# What does RsfS ask of a binder?

The target is the bacterial ribosomal silencing factor RsfS.

Target sequence: MQTLTKLTSSKALMEFIEHFLDSKKAKDIVSINLEGKSAMADYLVIATGTSQRQVASMAELLREELKKKGIRNIHIEGLPQGDWVLVDAGDVIIHLFRHEIRSYYNLEKMWGMEHLEKNPKATRF

Starting binder: GMTIEEKLEQVRENMEFLEEKKERLEEKMEDADGEDYKALKRLYEIVEWELEVLEKYEEKLEAMQ

Backbone model:
């Protein structure tokens, strides 16, 4: 009934990642839509773990779950330390932080400022 | 709320963390080949892109002083 190939849209992938991280008790999960603002990815997902071990575990388990769903090019930086882990899932980039570092890093505010830039007006005279 | 000076300090510290991550990736790329190199290069490009975002944010904050 369920098809493992339904993670073919970037939004579906982002939502799966959010639900996965929530199921692993990640805190402060934030998703930022980058469509139209960056060619690097469609979404940025940011979340916090309560320990280096939880951060490292979530990253490894996420990679395995995405592999089961047919997404094979998952690359990770920041293991085995688990202080700040960057996960490249193609259309979605994930940042996982140990909570002591999350408050120090305000990526969502900085991307929020990028979203405050107005679209060029197409005003005709 | 944070003052503009406090925001500048924070963004500069974030840029420093990203520069350190970039340096570690460069070191790993020196010993990598094939698919490992491609994966590391992509991660490096992500870090560079985020540094560009932070640089733009820094510029806007500086203009607000």
């Amino acid at each position: 009934m369920q098809t493992l190939t339904k993670l073919t849209s970037s939004k579906a992938l982002m939502e799966f990642i959010e639900h996965f991280l929530d199921s692993k008790k990640a805190k402060d999960i934030v998703s930022i839509n980058l469509e139209g603002k960056s060619a690097m990815a469609d979404y940025l997902v940011i979340a916090t773990g309560t320990s280096q071990r939880q951060v490292a575990s979530m990253a490894e388990l996420l990679r395995e779950e995405l592999k089961k769903k047919g997404i094979r090019n998952i690359h990770i930086e920041g293991l085995p330390q688990g202080d700040w882990v960057l996960v490249d899932a193609g259309d979605v980039i994930i940042h996982l932080f140990r909570h002591e570092i999350r408050s120090y890093y305000n990526l969502e505010k900085m991307w929020g400022m990028e979203h405050l830039e107005k679209n060029p007006k197409a005003t005709r005279f | 709320g944070m003052t503009i000076e406090e925001k500048l300090e924070q963004v500069r510290e974030n840029m420093e963390f990203l520069e350190e991550k970039k340096e570690r990736l460069e070191e790993k790329m020196e010993d990598a080949d094939g698919e490992d190199y491609k994966a590391l290069k992509r991660l490096y490009e992500i870090v560079e892109w985020e540094l560009e975002v932070l640089e733009k944010y820094e510029e806007k904050l500086e203009a607000m002083q």

Every structure and outcome described here is a model's prediction; none has been measured in an experiment.

## Trial 1: N14Y, K21M and E50L

Does this triple substitution hurt the binder's binding? In the starting design, N14 and K21 sit on helix 1 and E50 on helix 2. N14 packs against the target's Y105, K21 lies against E77 and W84 and hydrogen-bonds to the backbone of W84, and E50 hydrogen-bonds to H95.

Yes, it is predicted to hurt binding, and the starting design remains the working design. The model finds no dependable placement for the variant, so its new contacts can't be read. M21 and L50 both give up charged groups that had polar partners, which may contribute, but the three changes can't be separated.

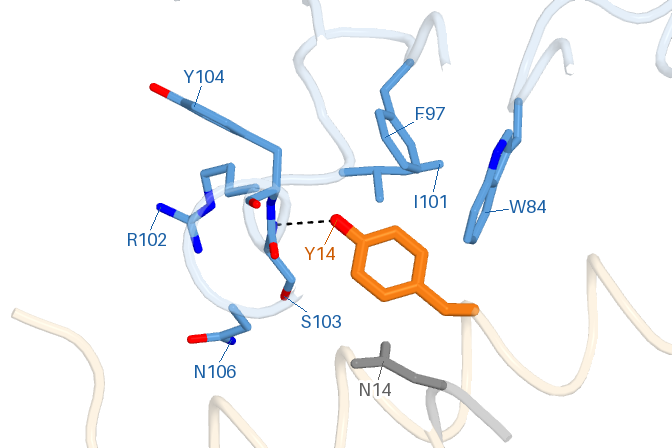
N14Y on the binder, with the old side chain in gray, the new one in orange and target residues including W84, S103, Y104 and N106 in blue. Only one of the repeated predictions is pictured each time, with dashes for its possible hydrogen bonds; the discussion ignores those that don't recur across predictions.

## Trial 2: N14G

What happens to binding of the target when the binder carries N14G alone? The asparagine, midway along helix 1, packs against the target's Y105. Glycine removes the side chain altogether.

Binding probably improves, and N14G enters the working design. G14 only grazes the target's W84 and Y104, but E50 on helix 2 now packs against H95 and Y105. Q10 loses its packing on N106, and W49 its hydrogen bond to S38. A likely reason is that the smaller residue leaves room for E50 to settle against the target.

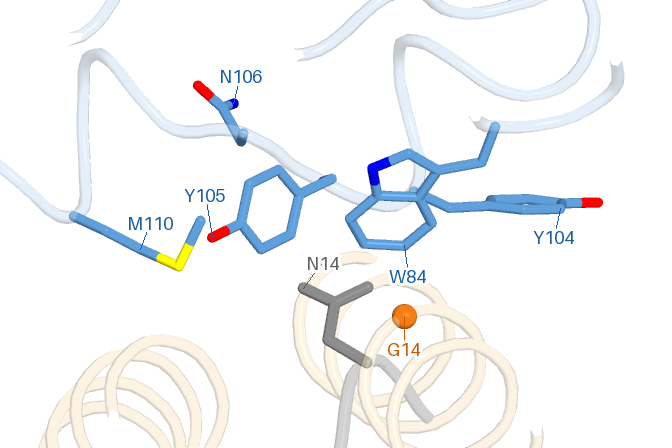
N14G on the binder, beside the target's W84, Y104, Y105, N106 and M110.

## Trial 3: G14Q

Is the G14Q variant going to bind the target worse? This substitution puts a long polar side chain where the working design has glycine, which makes only slight contact with the target's W84 and Y104.

Yes, worse, by the model's estimate, so G14 stays. Q14 packs against the target's Y105, and F17 reaches that tyrosine too, but E50 loses its packing on both H95 and Y105. Together with the previous trial, this suggests that bulk at position 14 competes with E50 for the same patch.

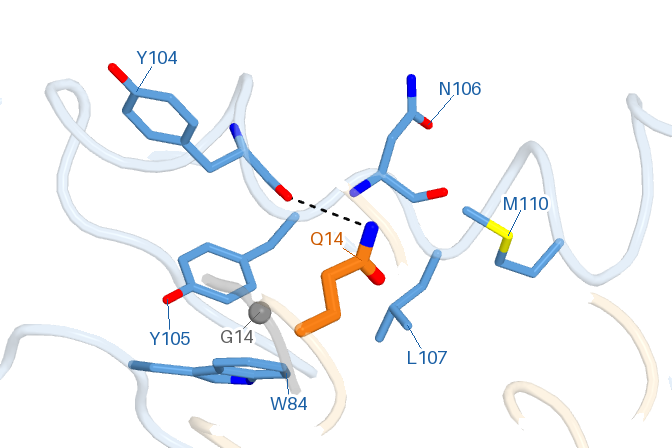
G14Q on the binder, with the target's W84, Y104, Y105, N106 and M110 among the residues drawn.

## Trial 4: E13R

Does E13R hurt the binder's binding? E13 is on helix 1, where it packs against the target's Y104. The substitution swaps a negative side chain for a longer, positive one.

No, it is predicted to help, and R13 joins the working design. The contact list hardly explains why: R13 packs against the same Y104, and nothing else changes. The reversal of charge may matter, but no new charged partner appears in the model.

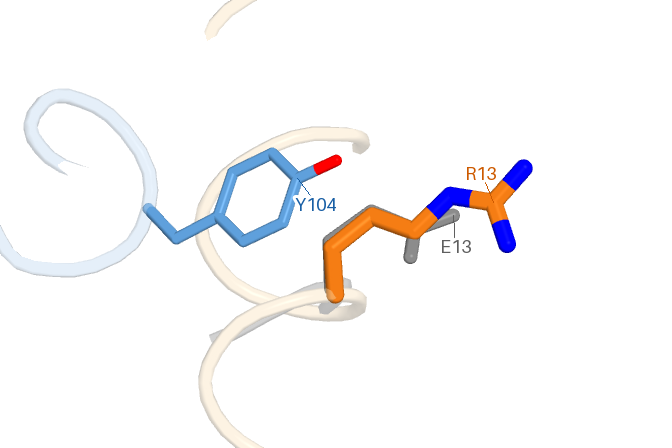
E13R on the binder, next to the target's Y104.

## Trial 5: E45D, E50D and V53H

What happens to binding when the binder carries these three helix 2 substitutions together? E45 only brushes the target's M40. E50 hydrogen-bonds to H95 and Y105 and packs against both. V53 packs against M110 and W111.

Binding probably improves, and all three changes are carried forward. D45 still brushes M40, D50 keeps the hydrogen bond to H95, and H53 packs on W111 while hydrogen-bonding to E114. That new polar contact is a plausible gain, but the trial can't say which substitution helps. K21's packing on E77 and W49's on L44 are lost.

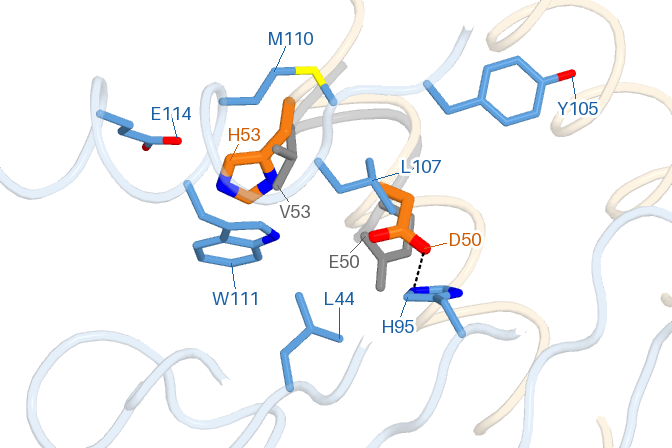
E50D and V53H on the binder, with target residues including H95, Y105, M110, W111 and E114.

## Trial 6: K21Y

Is the K21Y variant going to bind the target worse? In the working design, K21 on helix 1 packs against the target's W84 and hydrogen-bonds to that residue's backbone. Tyrosine is bulky and aromatic, and has no positive charge.

Yes, much worse, according to the prediction, and K21 is kept. Y21 still hydrogen-bonds to the backbone of W84 and even adds packing on E77 and G78, so lost contact is not the explanation. The missing positive charge, so close to the acidic E77, is the likelier one.

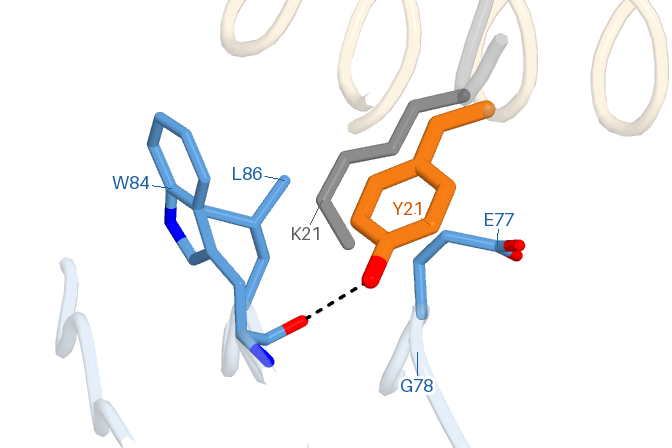
K21Y on the binder, facing the target's E77, G78, W84 and L86.

## Trial 7: K28Y, D45N and L54F

Does this combination hurt the binder's binding? K28, on helix 1, forms a salt bridge with the target's E77. On helix 2, D45 brushes M40 and L54 packs against M110.

Yes, it is predicted to hurt binding severely, so the working design is unchanged. Y28 barely meets E77, N45 still brushes M40, and F54 packs on Y105 as well as M110. Elsewhere, F17 loses D83 and Y57 loses M113. The larger ring at 54 may disturb its neighbors, but the blame can't be divided among the three.

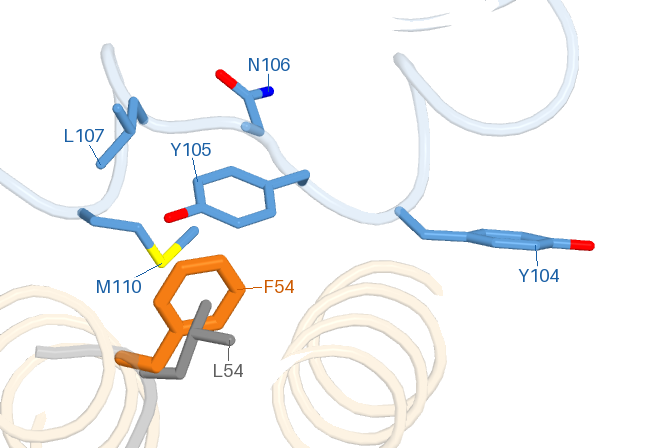
L54F on the binder, with the target's Y104, Y105, N106, L107 and M110.

## Trial 8: L43A

What happens to binding of the target when the binder carries L43A? L43 is on helix 2, packed against the target's H75 and L86. Alanine is still nonpolar but much smaller.

Binding probably deteriorates badly, and L43 stays. A43 only skims H75, E77 and L86. Around it, K21 loses its hydrogen bond to the backbone of W84, and I46 its packing on D88. The simplest inference is that the shortened side chain leaves a gap that leucine had filled.

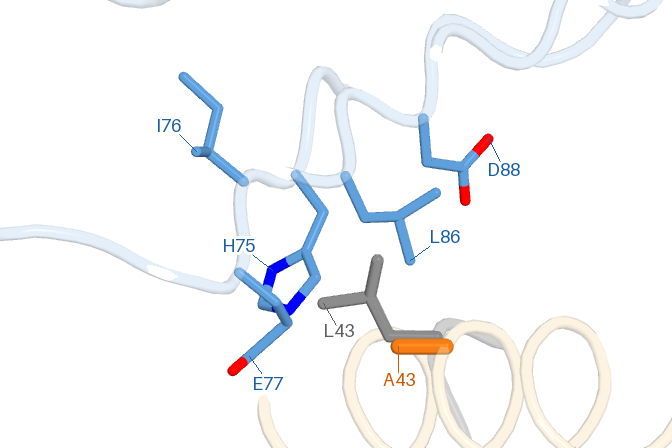
L43A on the binder, with the target's H75, I76, E77, L86 and D88.

## Trial 9: L18W

Is the L18W variant going to bind the target worse? L18, on helix 1, packs against the target's W84. Tryptophan offers a far larger nonpolar surface at the same spot.

Yes, far worse in the model, and L18 remains. This happens even though W18 touches more of the target, packing on W84, H95, F97 and L107. In exchange, K21 loses its hydrogen bond to the backbone of W84, and F17 its packing on D83. The bulk of the new ring probably costs more in displaced neighbors than it earns.

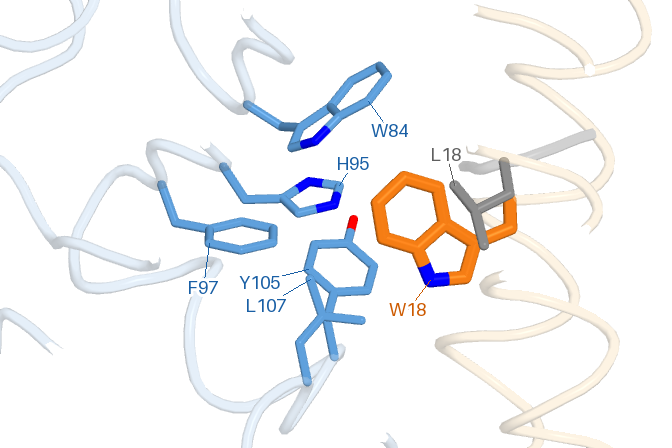
L18W on the binder, among the target's W84, H95, F97, Y105 and L107.

## Trial 10: K21V

Does K21V hurt the binder's binding? K21 in the working design still packs on the target's W84 and hydrogen-bonds to its backbone. Valine is short, nonpolar and uncharged.

Yes, the model expects it to hurt binding greatly, so lysine is retained. V21 barely meets E77 and W84 and can't make the hydrogen bond. As with tyrosine here, the positive charge is gone; this time the reach is gone too, and either loss fits the result.

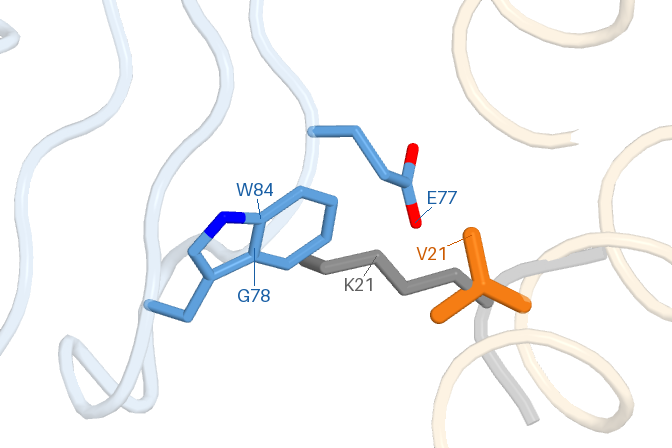
K21V on the binder, near the target's E77, G78 and W84.

## Trial 11: L25N, V47A and L54R

What happens to binding when the binder carries these three substitutions? L25 on helix 1 packs against the target's E77. On helix 2, V47 brushes L86 and L54 packs against M110.

Binding probably deteriorates sharply, and none of the three is kept. N25 barely touches E77, and A47 has no steady contact. R54 packs on Y105 and M110 and hydrogen-bonds to the backbone of Y104. K21 gains a salt bridge with E77 while K28 loses its own. Trading nonpolar bulk for smaller or polar groups may be the trouble, though no single change can be blamed.

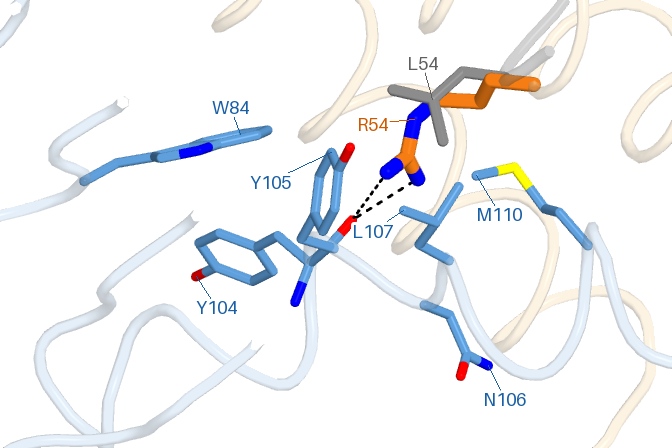
L54R on the binder, with the target's W84, Y104, Y105, N106 and M110 among the residues drawn.

## Trial 12: L25H

Is the L25H variant going to bind the target worse? L25 packs against the target's E77 from helix 1, and here it changes alone, to a polar aromatic residue.

Yes, far worse, the model predicts, and L25 stays. H25 still packs on E77, and K21 now does so too, yet on helix 2 L54 loses M110 and Y57 loses M113. The local contact doesn't explain so large a drop. Perhaps the position needs leucine's nonpolar character.

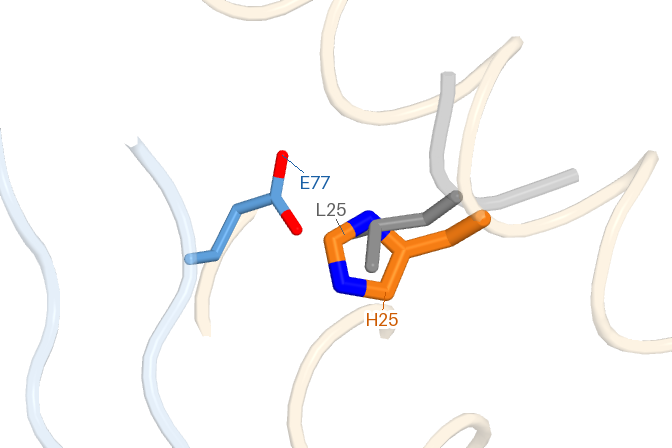
L25H on the binder, beside the target's E77.

## Trial 13: F17I, L18R and R24K

Does this helix 1 combination hurt the binder's binding? F17 packs against the target's D83, W84 and I101, L18 packs against W84, and R24 brushes E77.

Yes, it is predicted to hurt binding badly, so the working design stands. I17 packs on W84 and Y104. R18 packs on W84 and Y105 and hydrogen-bonds to the backbone of Y104. K24 makes no steady contact. D50 loses its hydrogen bond to H95. Placing a charge where L18 met an aromatic surface is a reasonable suspect, but it isn't tested separately.

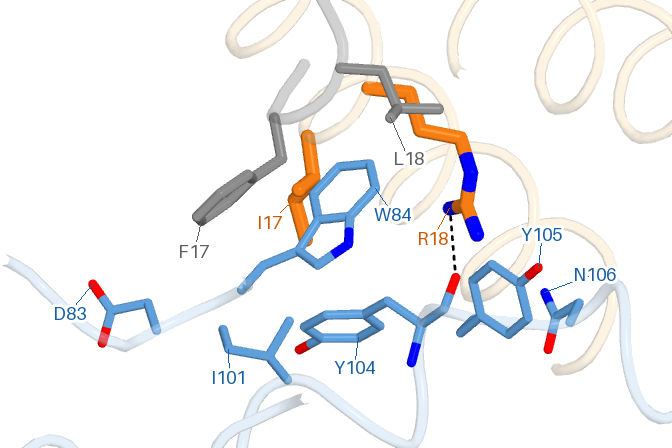
F17I and L18R on the binder, with target residues including D83, W84, I101, Y104 and Y105.

## Trial 14: I46T

What happens to binding of the target when the binder carries I46T? I46, on helix 2, packs against the target's M40, L86, D88 and I93. Threonine is similar in shape but carries a hydroxyl group.

Binding probably deteriorates by a wide margin, and I46 is kept. T46 holds on to M40 and I93 but loses L86 and D88. Nearby, L43 no longer packs on H75, nor W49 on I93. The likely reason is that a polar group suits this largely nonpolar pocket poorly.

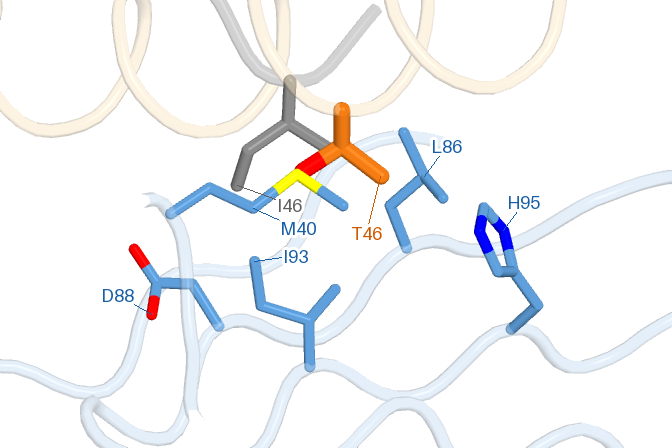
I46T on the binder, surrounded by the target's M40, L86, D88, I93 and H95.

## Trial 15: K28Q, H53N and K60M

Is this triple variant going to bind the target worse? K28 on helix 1 forms a salt bridge with the target's E77. On helix 2, H53 packs on W111 and hydrogen-bonds to E114, while K60 packs on M113.

No, better, by the model's reckoning, and all three substitutions enter the working design. Q28 makes no steady contact, N53 packs on M110, and M60 barely meets K109. Meanwhile K21 gains packing and a salt bridge with E77. Perhaps K21 takes over the charge pairing that K28 gives up, but the three effects remain entangled.

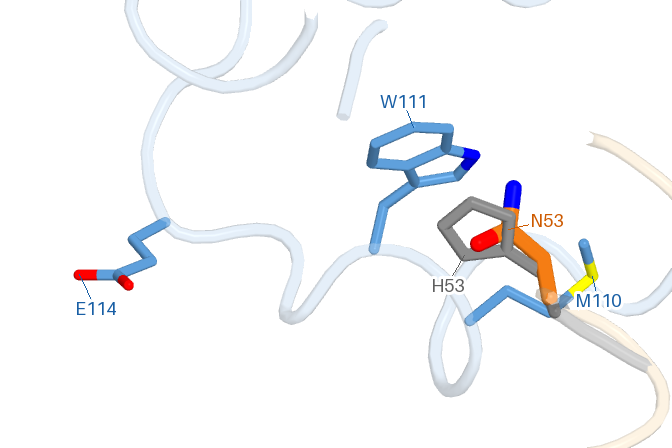
H53N on the binder, with the target's M110, W111 and E114.

## Trial 16: K21I, D50E and Y57F

Does this combination hurt the binder's binding? K21 now packs on the target's E77 and W84, forms a salt bridge with E77 and hydrogen-bonds to the backbone of W84. On helix 2, D50 hydrogen-bonds to H95 and Y105, and Y57 packs on N106, K109 and M110.

Yes, the prediction is that it hurts binding heavily, and the working design holds. I21 keeps only packing on E77, E50 loses its hydrogen bond to Y105, and F57 touches only M110. Losing lysine's charge fits the earlier trials at position 21, though its share here is unknown.

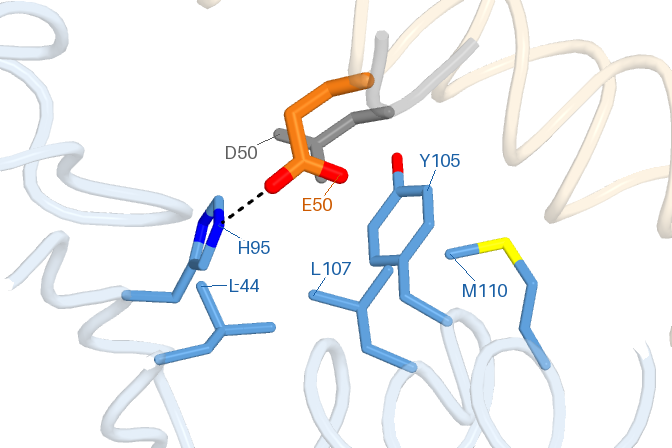
D50E on the binder, with the target's L44, H95, Y105, L107 and M110.

## Trial 17: R24Y, R42L and L43Y

What happens to binding when the binder carries these three? R24, on helix 1, forms a salt bridge with the target's E77. On helix 2, R42 forms one with D88 and hydrogen-bonds to the backbones of M40 and G90, while L43 packs on H75 and L86.

Binding probably deteriorates drastically, and nothing is carried forward. The model gives no trustworthy position for the variant, so no new contacts can be described. Two positive charges that face acidic target residues disappear at once, a likely contributor, though not one that is isolated.

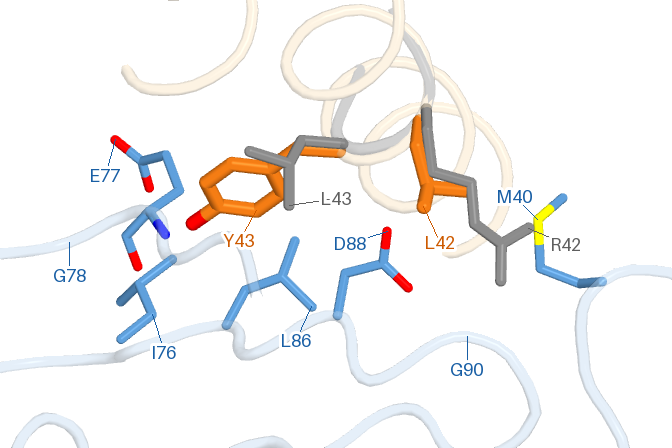
R42L and L43Y laid onto the earlier design's pose, with target residues including M40, E77, L86, D88 and G90.

## Trial 18: Q10Y, I46P and Y57W

Is this variant going to bind the target worse? Q10, on helix 1, hydrogen-bonds to the target's S103 and packs on S103 and Y104. On helix 2, I46 fills the pocket of M40, L86, D88 and I93, and Y57 packs on N106, K109 and M110.

Yes, far worse as modelled, and the working design is kept. Again no reliable placement emerges. Proline fits poorly inside a helix, which makes I46P a natural suspect, but the other two substitutions can't be cleared.

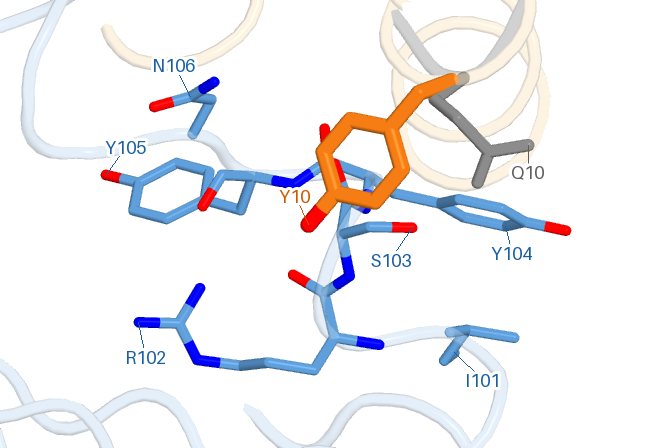
Q10Y laid onto the earlier design's pose, with target residues including S103, Y104, Y105 and N106.

## Which design stands at the end?

It is the working design from trial 15, carrying E13R, N14G, K28Q, E45D, E50D, V53N and K60M, and it is predicted to bind far better than the start.

Final binder: GMTIEEKLEQVRRGMEFLEEKKERLEEQMEDADGEDYKALKRLYDIVEWDLENLEKYEEMLEAMQ

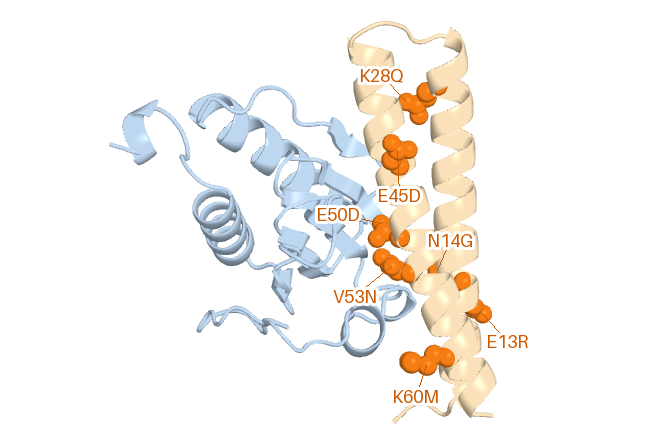
The whole final complex, with the target in pale blue, the binder in pale orange, and the side chains that differ from the start as orange spheres.

## So what does this target want from a binder?

The predictions favor a nonpolar core with charges placed around it. On helix 2, L43 and I46 serve the surface around the target's H75, L86, M40 and I93: alanine at 43 and threonine at 46 each fare far worse alone. On helix 1, L18 against W84 should stay leucine-sized, since tryptophan is predicted to be far worse, and L25 should stay leucine, since histidine is too.

Position 21 wants lysine, near E77 and the backbone of W84. Tyrosine and valine each fail there in the model, even though tyrosine keeps the hydrogen bond. R42, paired with D88, looks worth keeping, but it is only tested in company.

Position 14 favors glycine over asparagine or glutamine, apparently leaving room for the acidic residue at 50 to meet H95 and Y105. Arginine is preferred to glutamate at 13, for reasons the contacts don't show. The gains that arrive with D45, D50, Q28, N53 and M60 belong to groups, so their separate worth stays open.

What should be avoided? Extra bulk at 18, lost volume at 43, polarity at 46, and any trade of K21 for an uncharged residue. More contact is no guarantee of a better prediction, as L18W shows.